# Edits to an antibody Fv against a bacterial peptidyl-prolyl cis-trans isomerase

Target, a bacterial peptidyl-prolyl cis-trans isomerase (residues unprefixed): MVVPTTPAPTSMEVADLIKGTGTVLKTGDKFTAQYVLADYASHNDLQSSWSQGGFSATLSTGNLIAGWVKGLPGMKVGGRRELIIPPSLAYGAAGQSGIPGNDTLVFIVDLLKIG

Starting Fv (heavy chain H:, light chain L:, each numbered sequentially): VH: QVQLVQSGAEVKKPGASVKVSCKASGYSFTRLILSWVRQAPGQGLEWMGVIRPGYTPRYAQKLQGRVTMTTDTSTSTAYMELRSLRSDDTAVYYCARQLLFGMDVWGQGTTVTVSS VL: DIQMTQSPSSLSASVGDRVTITCRASEDIQNLFSWYQQKPGKAPKLLIYATINLQTGVPSRFSGSGSGTDFTLTISSLQPEDFATYYCQQLKSPSTFGQGTKLEIK

All structures and outcomes described here are computed predictions, plausible but untested by experiment.

## Step 1: H:L99N, L:Q30K, L:S93P

Predicted affinity decreases with H:L99N, L:Q30K and L:S93P. In the starting design, H:L99 rests against Q47, L:Q30 hydrogen-bonds to the L64 backbone, and L:S93 lies against Q96. The variant cannot be placed reliably, so its contacts are unknown, and the starting sequence remains the working design.

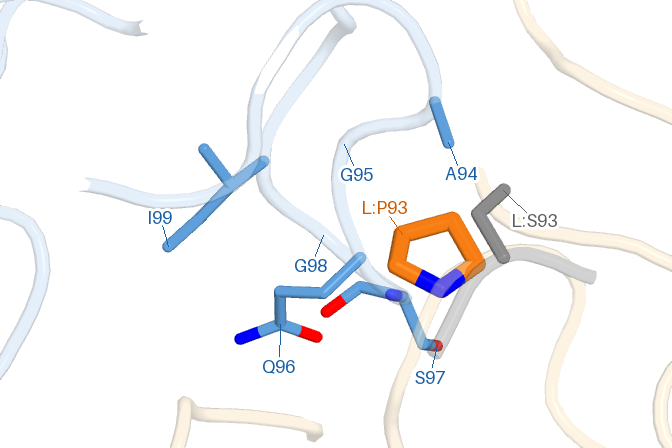
L:S93P near target residues A94 to I99, overlaid on the earlier pose, with the old side chain gray, the new one orange and the target's residues blue. The close-ups each come from a single predicted structure, whose polar contacts are dashed; the discussion ignores those that don't recur across predictions.

## Step 2: L:N31T

With L:N31T alone, the Fv is predicted to bind worse. The CDR-L1 asparagine lies against N63 and hydrogen-bonds to its backbone. Threonine's polar group may be too short-reaching to keep that bond, and its side chain too small to compensate through packing, though the model offers no dependable pose to check. The edit is dropped.

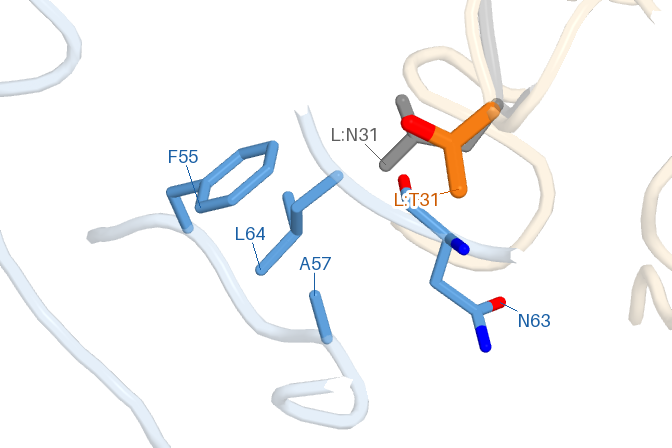
L:N31T overlaid on the earlier pose, beside F55, A57, N63 and L64.

## Step 3: L:S93G

L:S93G produces a large increase in predicted affinity and enters the working design. The CDR-L3 serine lay against Q96, whereas glycine only grazes S97. Elsewhere, L:L91 now packs against S97 and H:L99 against Q52, while the H:R31 salt bridge to D45 and the H:Q98 hydrogen bond to S97 disappear. Glycine's small size and backbone freedom may let CDR-L3 settle better against this target loop.

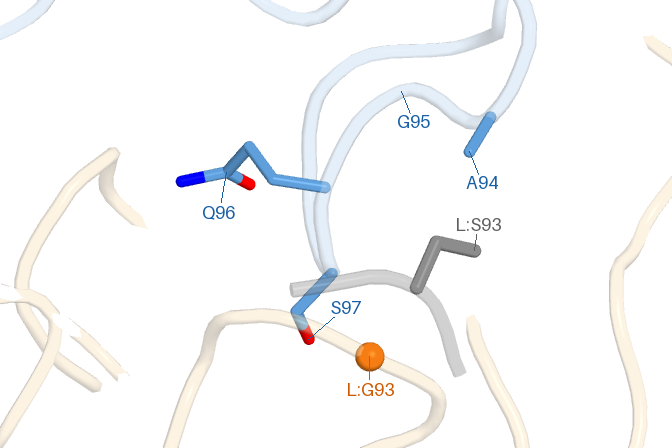
L:S93G beside A94, G95, Q96 and S97.

## Step 4: H:R31N, H:R52Q, H:D104E, L:N53D

The combination of H:R31N, H:R52Q, H:D104E and L:N53D ranks far worse and is discarded. In the working design, H:R52 forms salt bridges with D39 and D103, H:R31 lies against D45, and H:D104 skims S51 and Q52. L:N53 contacts F55 and S56 and bonds to the S56 backbone. No reliable pose emerges. Removing positive charge beside target aspartates is a plausible cause, but no edit is isolated.

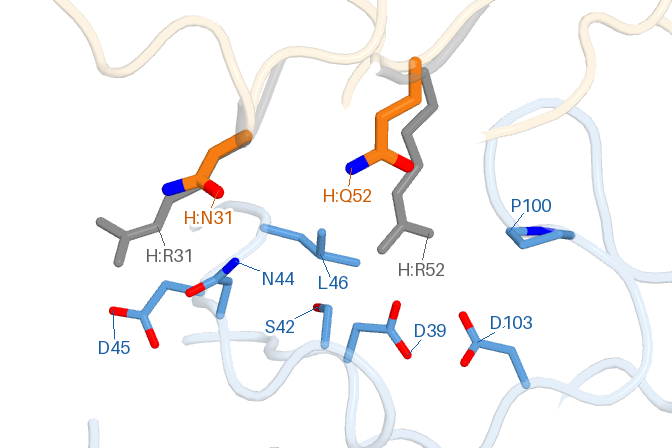
H:R52Q and H:R31N overlaid on the earlier pose, near D39, D45, L46 and D103.

## Step 5: L:N31I

Predicted affinity is essentially unchanged by L:N31I. Isoleucine gives up the hydrogen bond to the N63 backbone and instead packs against F55 and N63, while H:Y27 gains a bond to the L46 backbone. The added nonpolar contact appears to offset the lost bond, which the smaller threonine may have been unable to do. The working design keeps asparagine.

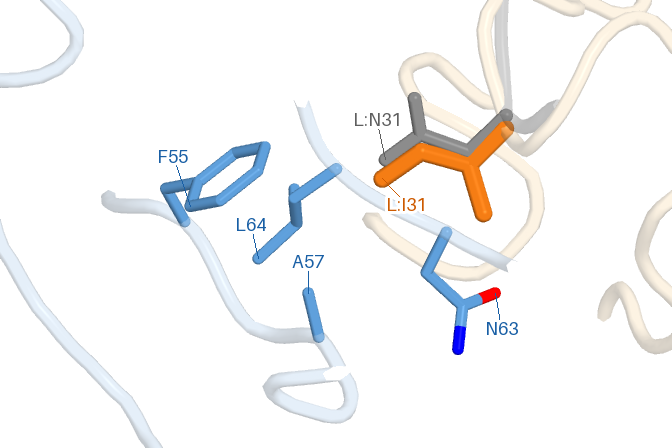
L:N31I beside F55, A57, N63 and L64.

## Step 6: L:N31Q, L:Y49N, L:L91N

Together, L:N31Q, L:Y49N and L:L91N make binding much less likely, by the model, and none is kept. All replace residues that bond to the target backbone: L:N31 at N63, the framework residue L:Y49 at Q52 and G54, and L:L91, through its own backbone, at S97. The variant's placement is uncertain. Asparagine probably cannot match tyrosine's reach or leucine's nonpolar surface.

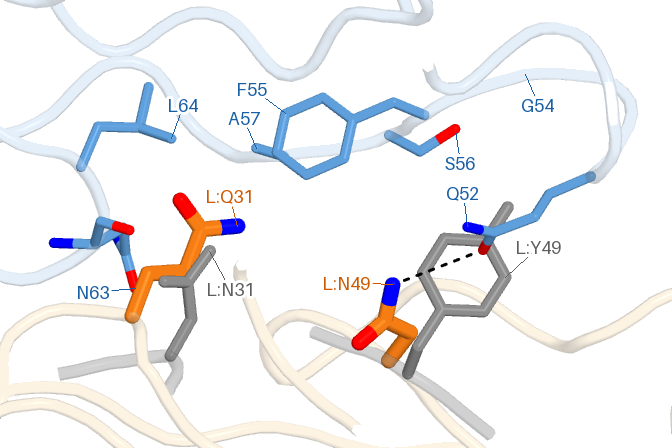
L:N31Q and L:Y49N near Q52, G54, F55 and N63.

## Step 7: L:Y49L, L:L54T, L:Q55E

The predicted effect of L:Y49L, L:L54T and L:Q55E is strongly negative, so the working design stands. L:L49 still touches Q52 but, lacking a hydroxyl, loses the bonds to the Q52 and G54 backbone. L:E55 only brushes Q52, to which glutamine was hydrogen-bonded, and L:T54 loses a marginal contact there. The L:T56 bond and H:L99 packing at Q52 also vanish. This broad loss around Q52 probably explains the decline.

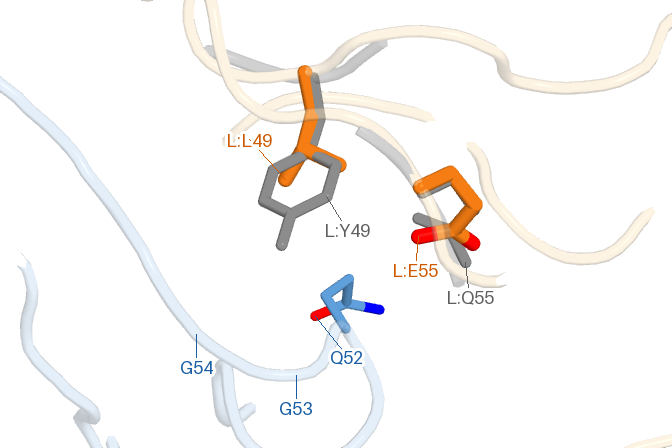
L:Y49L and L:Q55E beside Q52, G53 and G54.

## Step 8: H:D104S, L:N53T, L:K92Y, L:G93Y

A variant carrying H:D104S, L:N53T, L:K92Y and L:G93Y is predicted to bind much worse and is set aside. H:S104 loses its faint contact with S51 and Q52, while L:T53 keeps the S56 backbone bond but packs only against F55. In CDR-L3, L:Y92 reaches Y91, and L:Y93 meets Q96 and forms a backbone bond with G95. Hydrogen bonds also appear at S97 and I99, but H:Y55 loses D39 and P100, and H:L100 loses I99. The bulky tyrosines may gain local contacts at the expense of the heavy chain's fit.

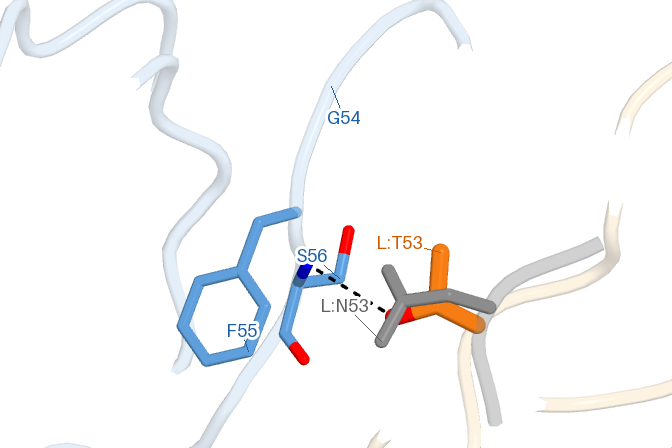
L:N53T beside G54, F55 and S56.

## Step 9: H:R52Q, L:A50L, L:Q55F

Predicted affinity decreases sharply with H:R52Q, L:A50L and L:Q55F, which are not retained. No trustworthy pose is available, but each edit has a possible cost. Neutral glutamine cannot form the H:R52 salt bridges to D39 and D103, leucine may crowd F55 where L:A50 sits, and phenylalanine cannot make the L:Q55 hydrogen bond to Q52.

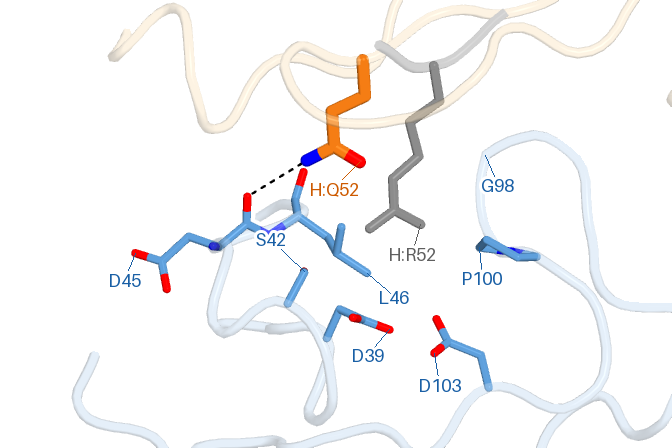
H:R52Q near D39, S42, L46 and D103.

## Step 10: H:L100I, L:Q30M, L:N31I, L:P94L

H:L100I, L:Q30M, L:N31I and L:P94L rank better as a set, and all join the working design. At H:100 in CDR-H3, isoleucine keeps the backbone bonds to Q47 and Q96 and the packing with Y91 and I99, while trading side-chain contact with Q96 and F107 for L37. L:M30 stays against G62 and N63 but loses glutamine's bonds to the T61 and L64 backbone. L:I31 exchanges its N63 bond for packing with F55, N63 and L64. L:94 has no lasting target contact as either residue.

New hydrogen bonds link H:R52 to S42 and the L:L91 backbone to Q96 and S97. Nonpolar fit may drive the gain, but L:N31I was neutral alone and the other edits are not separated.

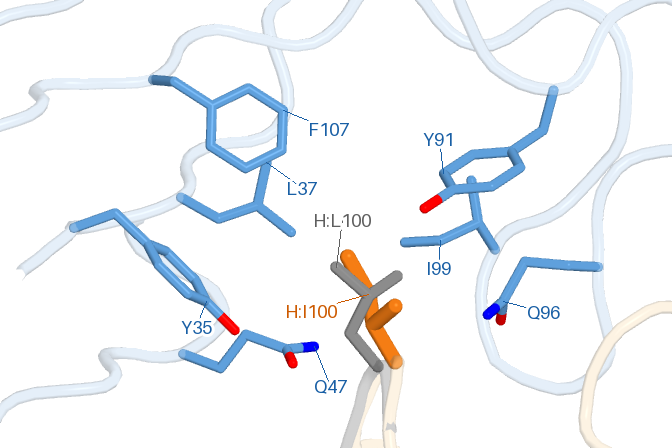
H:L100I among Y35, L37, Q47, Y91, I99 and F107.

## Step 11: H:F101M, L:L54F, L:L91K

By the model, the Fv is far less likely to bind after H:F101M, L:L54F and L:L91K, and the edits are rejected. H:F101 normally rests against F55, L:L54 grazes Q52, and the L:L91 backbone bonds to Q96 and S97. The new contacts are unresolved. Losing an aromatic partner for F55, or placing a charge beside the bound loop, could be responsible.

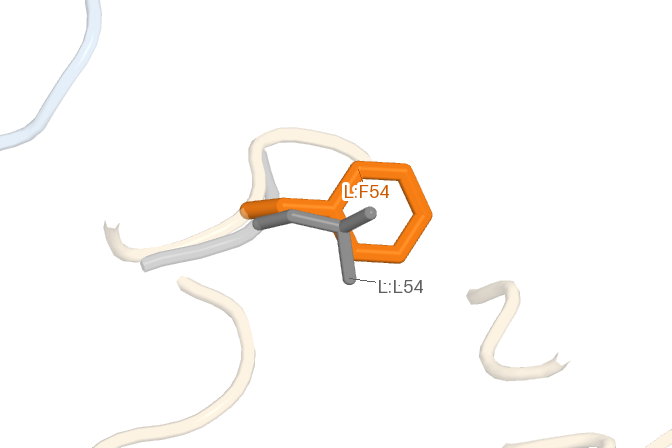
L:L54F overlaid on the earlier pose, with no target residue near enough to draw.

## Step 12: H:Y55E, H:L99V, L:I31T, L:N53A

H:Y55E, H:L99V, L:I31T and L:N53A cause a steep decrease in predicted affinity and go no further. The pose is unreliable, so explanations are tentative. Glutamate brings a like charge toward D39, where H:Y55 made a hydrogen bond while touching P100. Valine shortens the side chain facing Q47 and Q52, and threonine offers less nonpolar surface to F55, N63 and L64. Alanine cannot make the L:N53 side-chain bond to the S56 backbone.

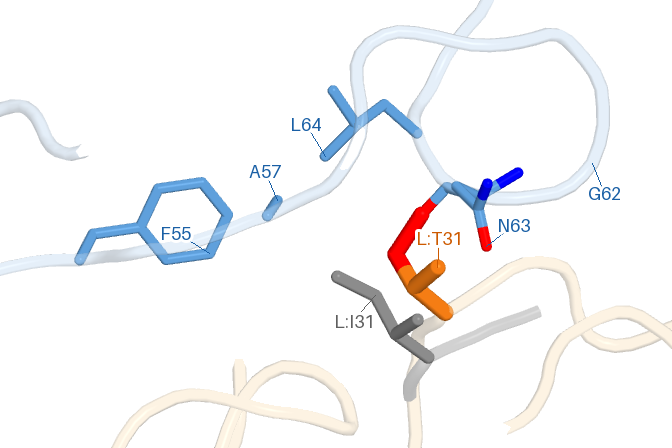
L:I31T beside F55, G62, N63 and L64.

## Step 13: H:I33V

H:I33V ranks about level with the working design and is not adopted here. The CDR-H1 isoleucine lies against G98, which the shorter valine scarcely reaches, and the L:L91 backbone bond to Q96 is lost. Neither contact seems to contribute much.

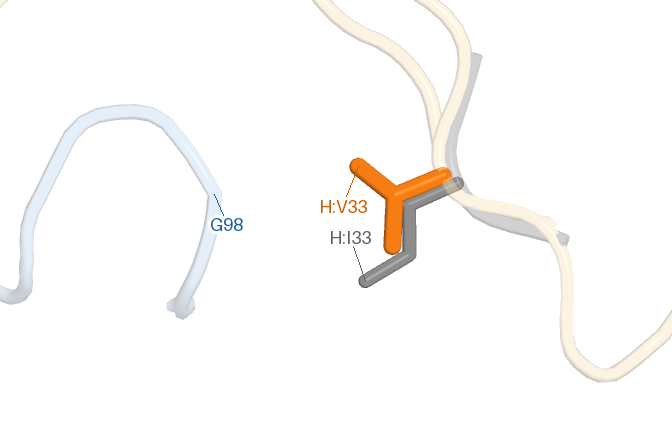
H:I33V beside G98.

## Step 14: H:I33V, H:P53A, L:T51V

Combining H:I33V with H:P53A and L:T51V has a positive predicted effect, and all three are carried forward. H:V33 again only skims G98, and neither H:53 nor L:51 holds a target contact before or after. H:R52 packing with D39 and the L:L91 bond to Q96 are lost, so contacts do not explain the gain. Since H:I33V was neutral alone, the other edits may help indirectly, perhaps by shaping CDR-H2 or CDR-L2.

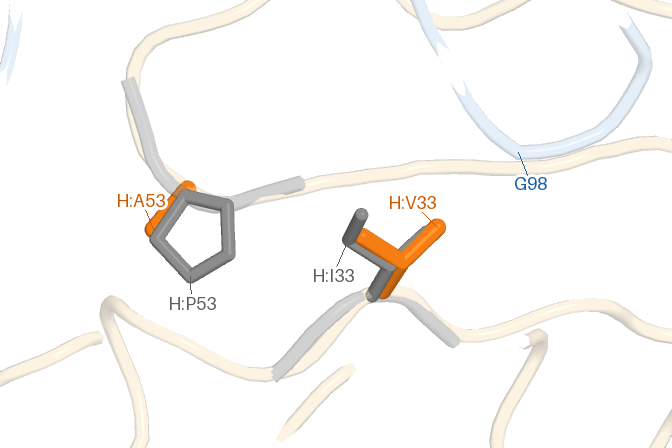
H:I33V and H:P53A, shown with G98.

## Step 15: L:I31V, L:N53R, L:G93S

The Fv is predicted to bind far worse with L:I31V, L:N53R and L:G93S, leaving the working design as it was. The model cannot settle on a pose. Valine trims the side chain facing F55, N63 and L64, and arginine may be too long for the L:N53 site at F55 and S56. Restoring serine near Q96 and S97 reverses the edit of step 3, making it a likely contributor.

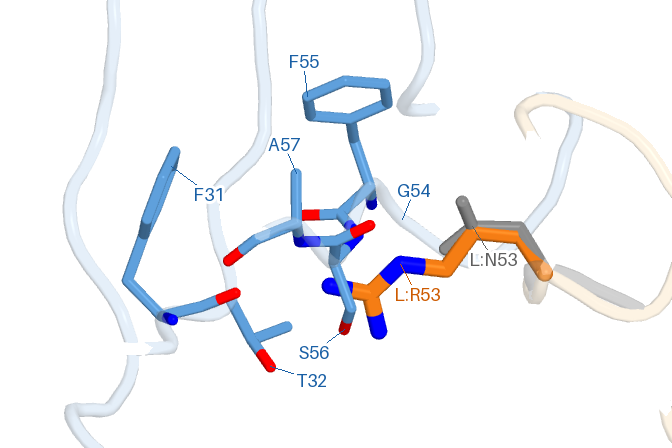
L:N53R overlaid on the earlier pose, near G54, F55, S56 and A57.

## Step 16: H:R58V, L:T56S, L:Q90R

With H:R58V, L:T56S and L:Q90R, the variant ranks much worse and is not kept. H:V58 loses arginine's hydrogen bonds to the Q96 and S97 backbone, and L:S56 only brushes Q52, whose backbone threonine had bonded. L:90 makes no stable target contact either way. Backbone bonds from H:I100 to Q96 and L:L91 to S97 also go. H:R31 gains contact with D45, H:V33 with G98 and L:S95 with S97, but these apparently cannot make up for the lost bonds.

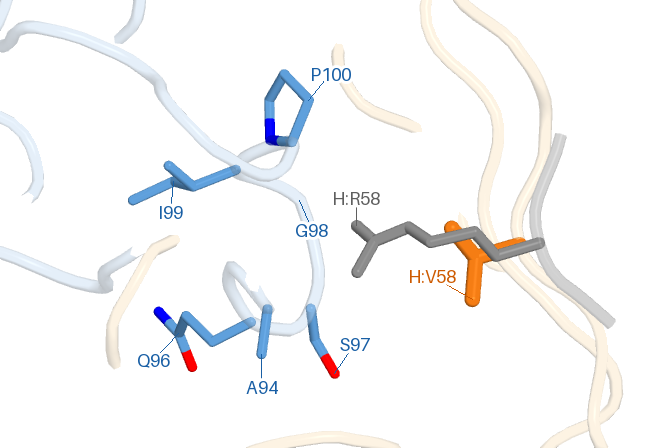
H:R58V near Q96, S97, G98 and I99.

## Resulting design and the target's preferences

The best design comes from step 14 and ranks far better than the start, with a confidently modelled interface. It carries H:I33V, H:P53A, H:L100I, L:Q30M, L:N31I, L:T51V, L:S93G and L:P94L.

Sequence: VH: QVQLVQSGAEVKKPGASVKVSCKASGYSFTRLVLSWVRQAPGQGLEWMGVIRAGYTPRYAQKLQGRVTMTTDTSTSTAYMELRSLRSDDTAVYYCARQLIFGMDVWGQGTTVTVSS VL: DIQMTQSPSSLSASVGDRVTITCRASEDIMILFSWYQQKPGKAPKLLIYAVINLQTGVPSRFSGSGSGTDFTLTISSLQPEDFATYYCQQLKGLSTFGQGTKLEIK

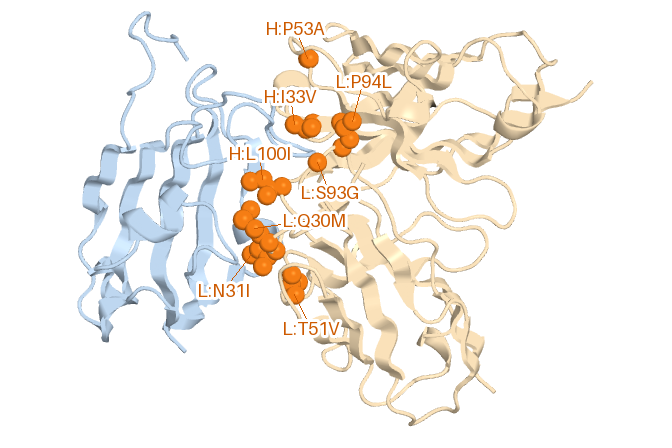
The whole final complex, with the target pale blue, the binder pale orange and side chains that differ from the start as orange spheres.

The predictions favor a nonpolar center: leucine at H:99 against Q47, a branched aliphatic residue at H:100 against L37 and I99, and aromatic H:F101 and small L:A50 against F55. CDR-L1 accommodates methionine at L:30 and isoleucine at L:31 along G62 to L64, with L:L32 against Y91.

Around this center, they favor well-placed polar groups. H:R52 supplies a positive charge for D39, with H:Y55 nearby against P100. L:Y49, L:N53, L:Q55 and L:T56 hydrogen-bond along Q52 to S56. H:R58 and the backbones of H:I100 and L:L91 hold the Q96–S97 loop, and glycine beside it at L:93 gives the clearest single-edit gain.

The model disfavors serine at L:93 and threonine at L:31. Evidence from combined edits also argues against neutralizing H:R52, putting an acid near D39, adding bulk to CDR-L3, or stripping the hydrogen bonds around Q52 and Q96–S97.